# Editing a nanobody against a DUF6883 domain-containing protein

Target, a DUF6883 domain-containing protein from Chloroflexota: MRIIGEVVIPPDKLSRYLLVWRPKSDKSQFLAQAGFTTQNTTDLDRALRRLVIENDAIPDRRDEYGQFVQIEGLLTGPSATLHVVIVWIRPANDARFRFVTLKPAR

Starting nanobody, numbered sequentially along the chain: EVQLVESGGGLVQPGGSLRLSCAASGYDVDDNRMGWYRQAPGKGREFVAAIFVFLGPKYADSVKGRFTISRDNSKNTVYLQMNSLRAEDTAVYYCAALDLDSGLKRYWGQGTQVTVSS

Folding the sequences together gives this model.
Amino acid sequence: MRIIGEVVIPPDKLSRYLLVWRPKSDKSQFLAQAGFTTQNTTDLDRALRRLVIENDAIPDRRDEYGQFVQIEGLLTGPSATLHVVIVWIRPANDARFRFVTLKPAR
Amino acid sequence: EVQLVESGGGLVQPGGSLRLSCAASGYDVDDNRMGWYRQAPGKGREFVAAIFVFLGPKYADSVKGRFTISRDNSKNTVYLQMNSLRAEDTAVYYCAALDLDSGLKRYWGQGTQVTVSS
């Protein structure tokens, strides 16, 4: 399916999780390959939203929090493009899909 | 590989309290959904509580106000504080993880027995 309408991407997910180095499950070194840093979080926000518009969402598990979906596509940054899978959830009490995490595609 | 190890179960009188722990390895509790389920003899496994860093805690109606789920990221551990325990809370309690990095696979611990009896 294609996600229609606005999605929720919490700013703290970008500035404090995705773009900050972590000892486990680090995303920041991967995202830095495309030029995303804490200095251009709005570029990452915009790239994520473009990816949602351009690709189909594949339904996955539903649980007590809501419906998970995955979107595979290209995340274009300032210096390169990354092939990614992004996980989203639509909470039971919200029509909007909310960003959860991303990982490199295979 | 993901491993979940529950502890803290035991025998307690009605009205009593227990704190369950779920230590995770190969899995970062901060970034993922963690939960507690329980199974009484002869019944199916039922949802008890879950925690997800971006959506907050969620509880089954039967335990709201009595149980509290929390996590300690420095110990990679999730807790279930169970207060005002009742006989119907008697079950094996399982920790569960939904691993977002492995295609949303669900993992289970081995369980810890909680018995509420006079």

All structures and binding outcomes here are computer predictions, not measurements.

## Trial 1

How does the binder compare with its parent, the starting design, after F to W at position 52 and R to E at position 106?

Result: It probably binds better, and becomes the parent. In CDR2, W52 keeps the backbone hydrogen bond to target Y65 and the packing against Y65, F68 and V100, and its larger ring also reaches I89. In CDR3, R106 places a positive charge near target R61, whereas E106 forms a salt bridge with it. Fuller packing and matched charges could both help, but their shares are unknown.

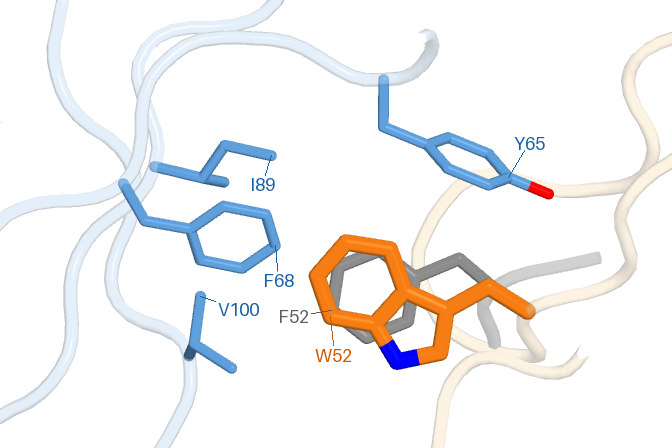
F to W at position 52 beside target Y65, F68, I89 and V100, with the old side chain gray, the new one orange and target residues blue. Throughout, dashed lines are the polar contacts of just the one model drawn; the text goes by what most predictions agree on, which may be fewer bonds.

## Trial 2

Is F to E at position 54 likely to make the binder stickier toward the target?

Result: Yes, likely stickier, and the edit is carried forward. In CDR2, F54 only rests against target K13. E54 keeps that contact and forms salt bridges with K13 and R98, suggesting that this positive patch prefers an acid to an aromatic ring. The binder's CDR3 also gains contacts, including L100 with target F68.

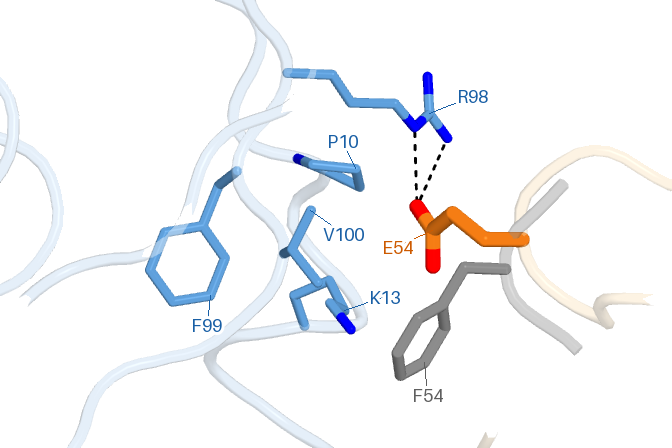
F to E at position 54, with target K13, R98 and V100.

## Trial 3

Do L to W at position 55 and G to S at position 56 damage the interface?

Result: Yes, binding likely suffers, so the parent stays. L55 lies against target Y65, I89 and P91, while W55 trades I89 for R98. S56 preserves glycine's backbone hydrogen bond to Y65, but binder Y37 loses its hydrogen bond to target E64 and some CDR3 contacts disappear. The added bulk may unsettle CDR2, though neither edit can be singled out.

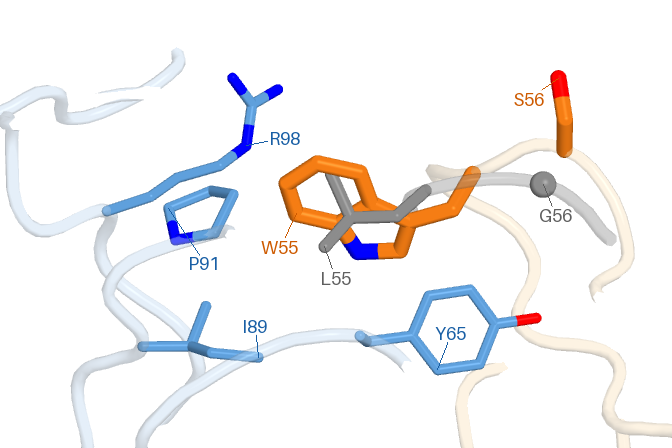
L to W at position 55 and G to S at position 56, with target Y65, I89, P91 and R98.

## Trial 4

How would E to F at position 54 and L to F at position 55 change engagement with the target?

Result: Predicted engagement weakens sharply, and both edits are dropped. F54 touches target K13 and makes a backbone hydrogen bond to R98, but cannot form glutamate's salt bridges. F55 keeps target Y65 and I89 while exchanging P91 for R98. Given trial 2, the missing charge probably explains part of the loss.

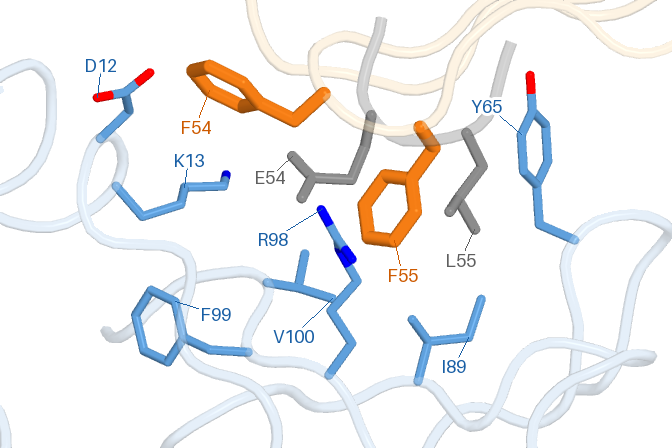
E to F at position 54 and L to F at position 55, with target K13, Y65, I89 and R98.

## Trial 5

How does the binder compare with the parent after E to T at position 54, L to Q at position 55 and L to I at position 100?

Result: It probably binds far worse, and the parent stands. No reliable bound arrangement emerges, so the new contacts are unknown. The edits remove the acid facing target K13 and R98, put a polar group where leucine meets Y65, I89 and P91, and reshape the CDR3 side chain touching target F68 and V100. Any of these could contribute.

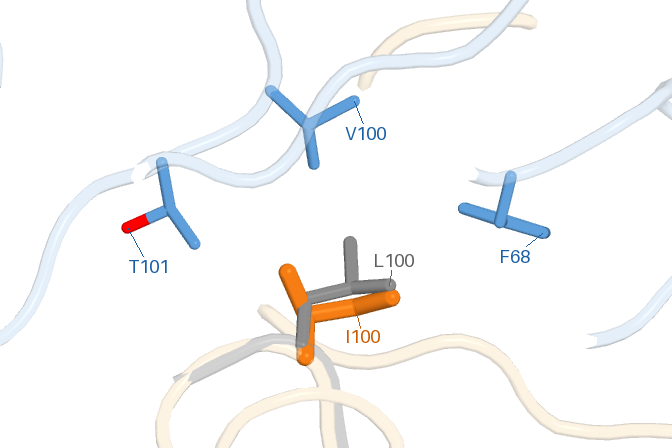
L to I at position 100, with target F68, V100 and T101.

## Trial 6

Are E to G at position 54 and L to F at position 55 likely to make the binder stickier?

Result: No, likely less sticky, and neither is kept. G54 only grazes target R98, and the salt bridges vanish. F55 retains leucine's contacts with target Y65, I89 and P91 and adds R98, which apparently does not compensate.

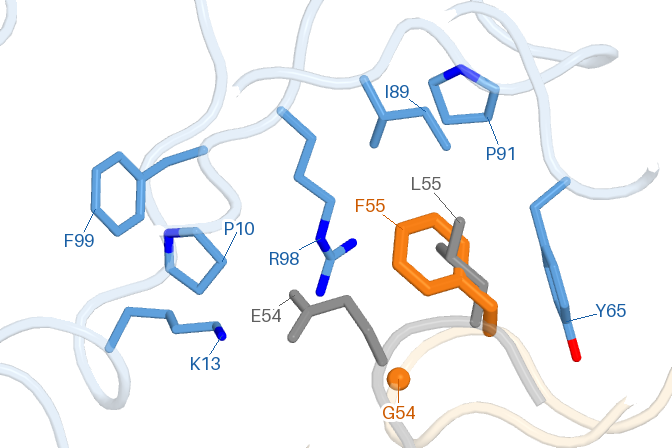
E to G at position 54 and L to F at position 55, with target K13, Y65, I89, P91 and R98.

## Trial 7

Is the interface harmed by V to I at position 29, I to W at position 51 and D to M at position 101?

Result: No, binding likely benefits, and all three edits enter the parent. Position 29 in CDR1 has no lasting target contact either way. In CDR2, W51 only brushes target Y65, where I51 makes a backbone hydrogen bond. In CDR3, D101 hydrogen bonds to target Y17, S25 and T101 and pairs with K27. M101 instead lies against Y17, R22 and S25, with a backbone hydrogen bond to K27. These contacts do not reveal the source of the gain.

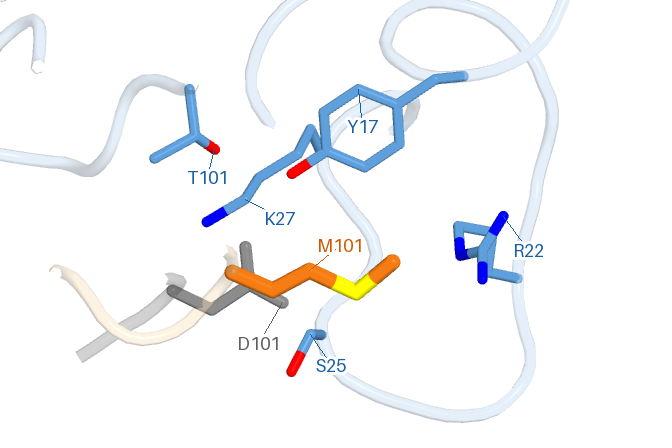
D to M at position 101, with target Y17, R22, S25, K27 and T101.

## Trial 8

How would L to M at position 55 change engagement with the target?

Result: Modelled engagement weakens, so leucine stays. In this parent, L55 contacts target Y65 and I89, whereas M55 contacts Y65 and P91. Both residues are hydrophobic, so shape may be what matters: branched leucine seems to fit beside I89 better than flexible methionine.

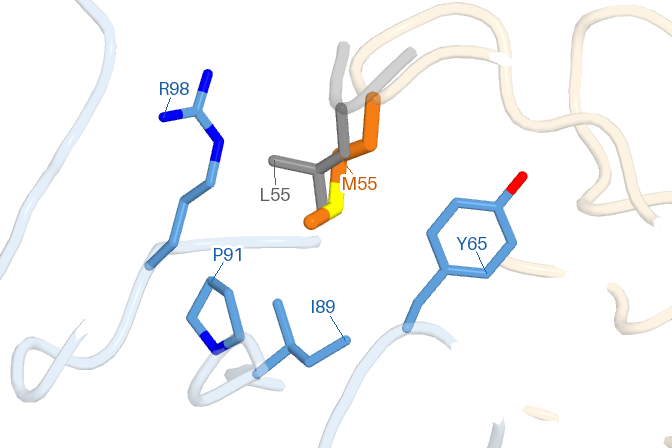
L to M at position 55, with target Y65, I89, P91 and R98.

## Trial 9

How does N to L at position 32 affect the binder relative to the parent?

Result: It probably matches the parent and is not adopted. Neither residue holds a steady target contact from this CDR1 position, which may explain the tolerance. Elsewhere, binder W51 gains a backbone hydrogen bond to target Y65, and binder E106 stops packing against target R61.

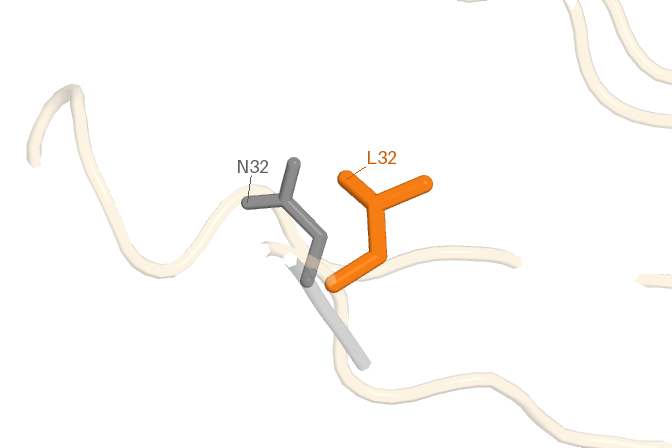
N to L at position 32, with no target residue near enough to draw.

## Trial 10

Is M to A at position 101 likely to make the binder stickier?

Result: No, binding is likely about the same, and methionine stays. A101 gives up the packing against target Y17, R22 and S25 but preserves the backbone hydrogen bond to K27. Methionine's side-chain contacts therefore seem to add little.

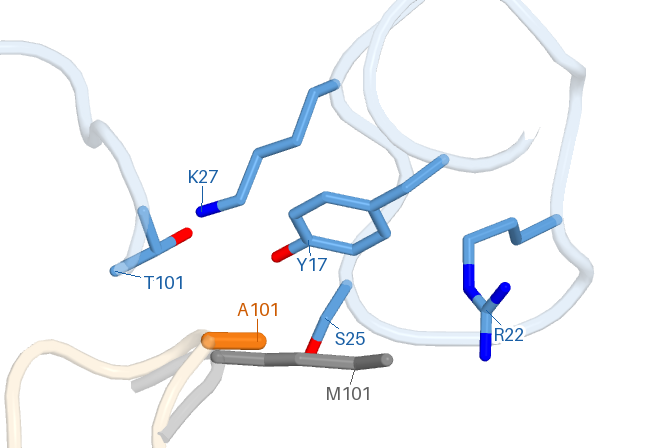
M to A at position 101, with target Y17, R22, S25 and K27.

## Trial 11

Does Y to G at position 27 damage the interface?

Result: No, it likely benefits binding, and this design becomes the parent. Neither tyrosine nor glycine at this CDR1 position keeps contact with the target, so the contacts do not explain the gain. Glycine might let the loop settle differently, but that is conjecture.

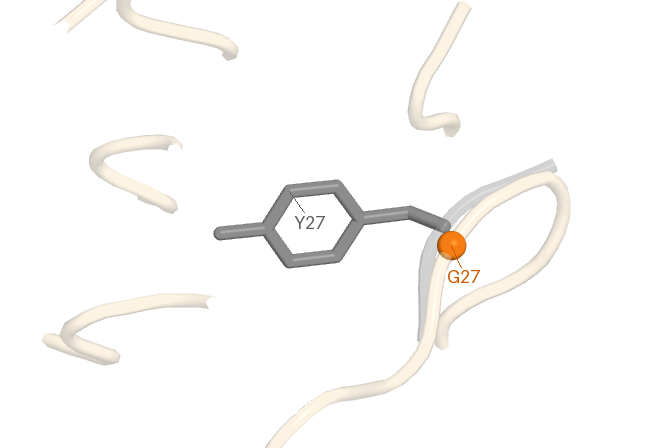
Y to G at position 27, with no target residue close enough to show.

## Trial 12

How would E to W at position 54 and G to N at position 56 change engagement?

Result: Engagement is predicted to fall steeply, and the parent is unchanged. W54 rests against target D12 and K13, forfeiting the salt bridges to K13 and R98. N56 keeps the backbone hydrogen bond to target Y65, and binder R33 and Y37 gain polar contacts with target E64. The lost acid is a plausible cause, but replacing glycine may also matter.

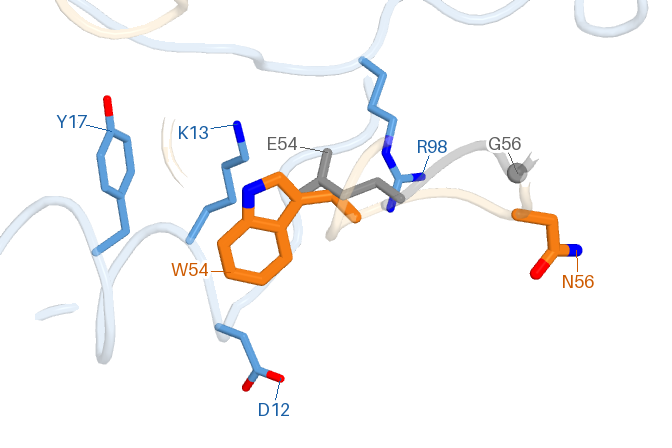
E to W at position 54 and G to N at position 56, with target D12, K13, Y17 and R98.

## Trial 13

How does the binder compare with the parent after G to S at position 56?

Result: It probably binds much worse, so glycine is retained. Both residues make the backbone hydrogen bond to target Y65, leaving the drop unexplained by contacts. CDR2 may need a backbone shape or tight spacing that suits glycine, which would also fit trials 3 and 12.

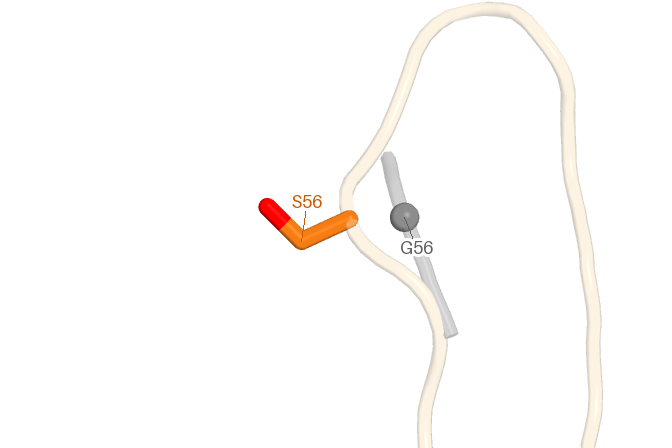
G to S at position 56, with no target residue within drawing range.

## Trial 14

Is M to D at position 101 likely to make the binder stickier?

Result: No, likely about unchanged, and the parent keeps methionine. D101 retains the packing on target Y17 and the backbone hydrogen bond to K27, while adding a hydrogen bond to Y17, contact with S25 and a salt bridge to R22. Methionine, alanine and aspartate fare alike, suggesting that trial 7 owes its gain to the edits at 29 or 51, or both.

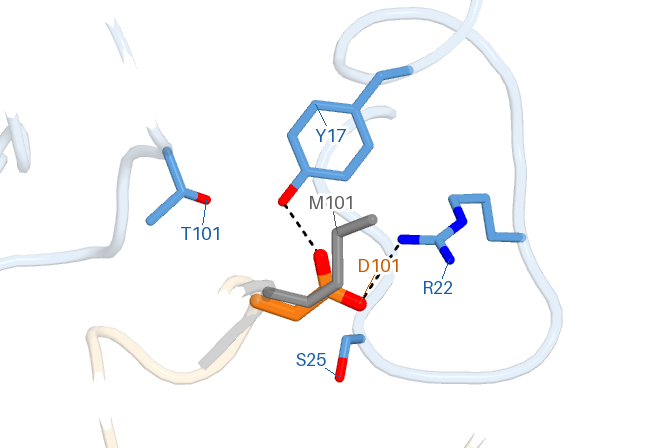
M to D at position 101, with target Y17, R22, S25 and T101.

## Trial 15

Do G to A at position 26 and L to N at position 104 harm the interface?

Result: Yes, binding likely suffers, and both are discarded. In CDR1, A26 loses glycine's faint contact with target K24. In CDR3, N104 keeps the backbone hydrogen bond to target R61 and the contact with F68, but loses V87. A polar amide may suit this hydrophobic patch less well than leucine, although the edits are not separated.

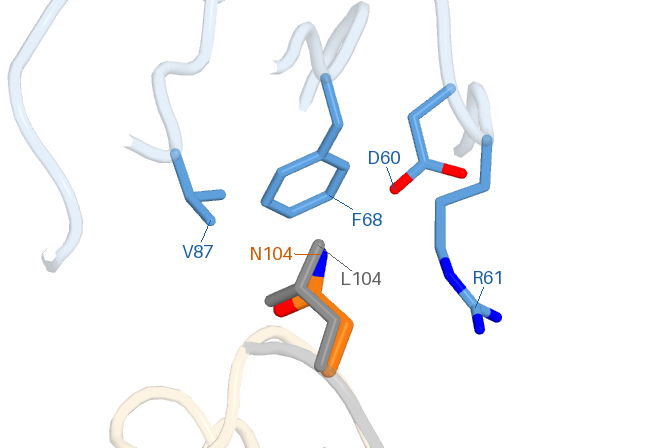
L to N at position 104, with target D60, R61, F68 and V87.

## Trial 16

How would L to F at position 55 and L to P at position 100 change engagement?

Result: Computed engagement weakens greatly, so the parent stays. F55 adds target P91 to leucine's contacts with Y65, I89 and R98. Binder L100 sits against target V100, whereas P100 only skims V100 and T101. Looser CDR3 packing could be responsible, but this pair cannot settle it.

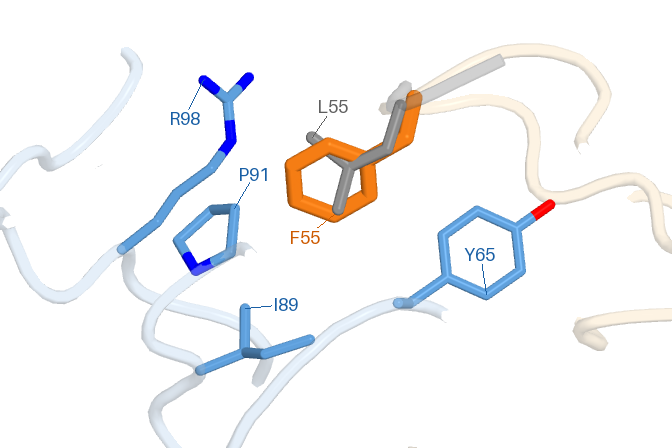
L to F at position 55, with target Y65, I89, P91 and R98.

## Trial 17

How does the binder compare with the parent after L to F at position 55, L to P at position 100 and M to D at position 101?

Result: It probably falls far short, and nothing is carried forward. F55 and P100 make the same contacts as in trial 16. D101 again adds a hydrogen bond to target Y17 and a salt bridge to R22, but these do not rescue the design.

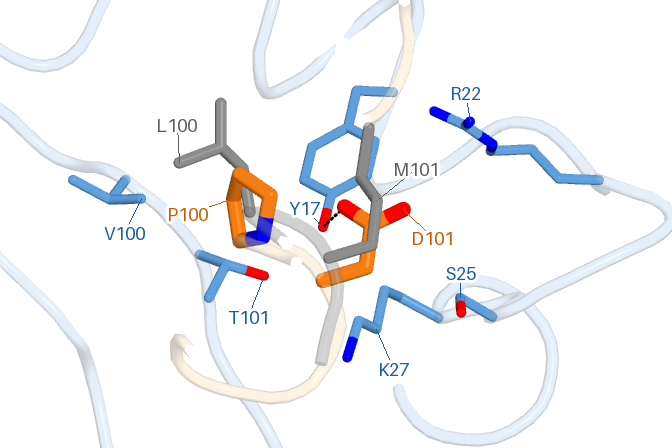
L to P at position 100 and M to D at position 101, with target Y17, R22, K27, V100 and T101.

## Trial 18

Is L to P at position 100 alone likely to make the binder stickier?

Result: No, likely far less sticky, and leucine stays. P100 still contacts target V100, but binder L104 loses target V87, even as binder R33 and Y37 gain contacts with target E64. Proline restricts the backbone and may distort CDR3. This edit could account for the losses in trials 16 and 17, leaving the effect of F55 uncertain.

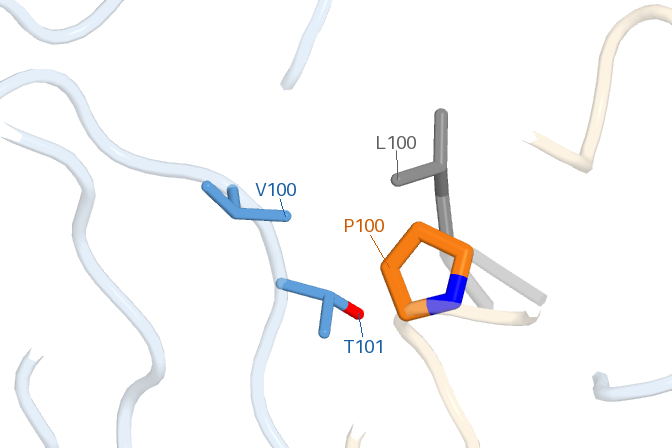
L to P at position 100, with target V100 and T101.

## The overall best design

The design from trial 11 is predicted to bind far better than the start, with a confidently modelled interface. It carries G27, I29, W51, W52, E54, M101 and E106.

Final sequence: EVQLVESGGGLVQPGGSLRLSCAASGGDIDDNRMGWYRQAPGKGREFVAAWWVELGPKYADSVKGRFTISRDNSKNTVYLQMNSLRAEDTAVYYCAALDLMSGLKEYWGQGTQVTVSS

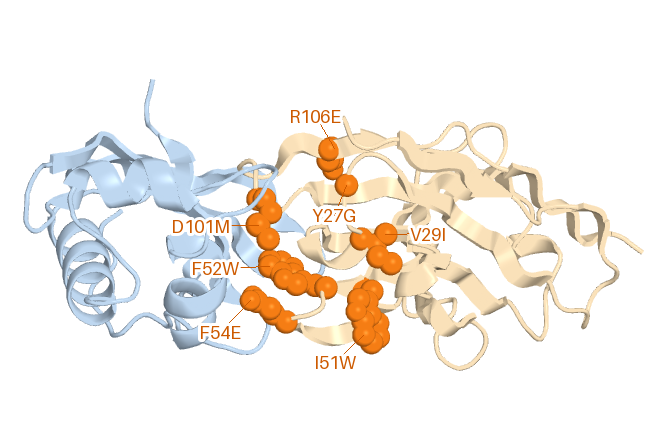
The final complex, with the target pale blue, the binder pale orange and side chains that differ from the start as orange spheres.

## What this target wants from a binder

The predictions favor a hydrophobic center bordered by complementary charges. Binder W52 covers target Y65, F68, I89 and V100, with L55 alongside, and the backbones of A50, W52 and G56 hydrogen bond to Y65. Binder L98, L100 and L104 extend the packing across target F68, V100 and V87.

At the edges, the best-supported choice is glutamate at binder position 54, facing target K13 and R98. Binder E106 pairs with target R61, though it is never tested alone. Binder D31 and R33 pair with target R22 and D63 but are never varied. Position 101 accepts quite different side chains, and glycine is favored over tyrosine at 27 for unclear reasons.

The predictions argue against losing the acid at 54, replacing L55 or G56, placing proline at 100 and, more tentatively, making 104 polar.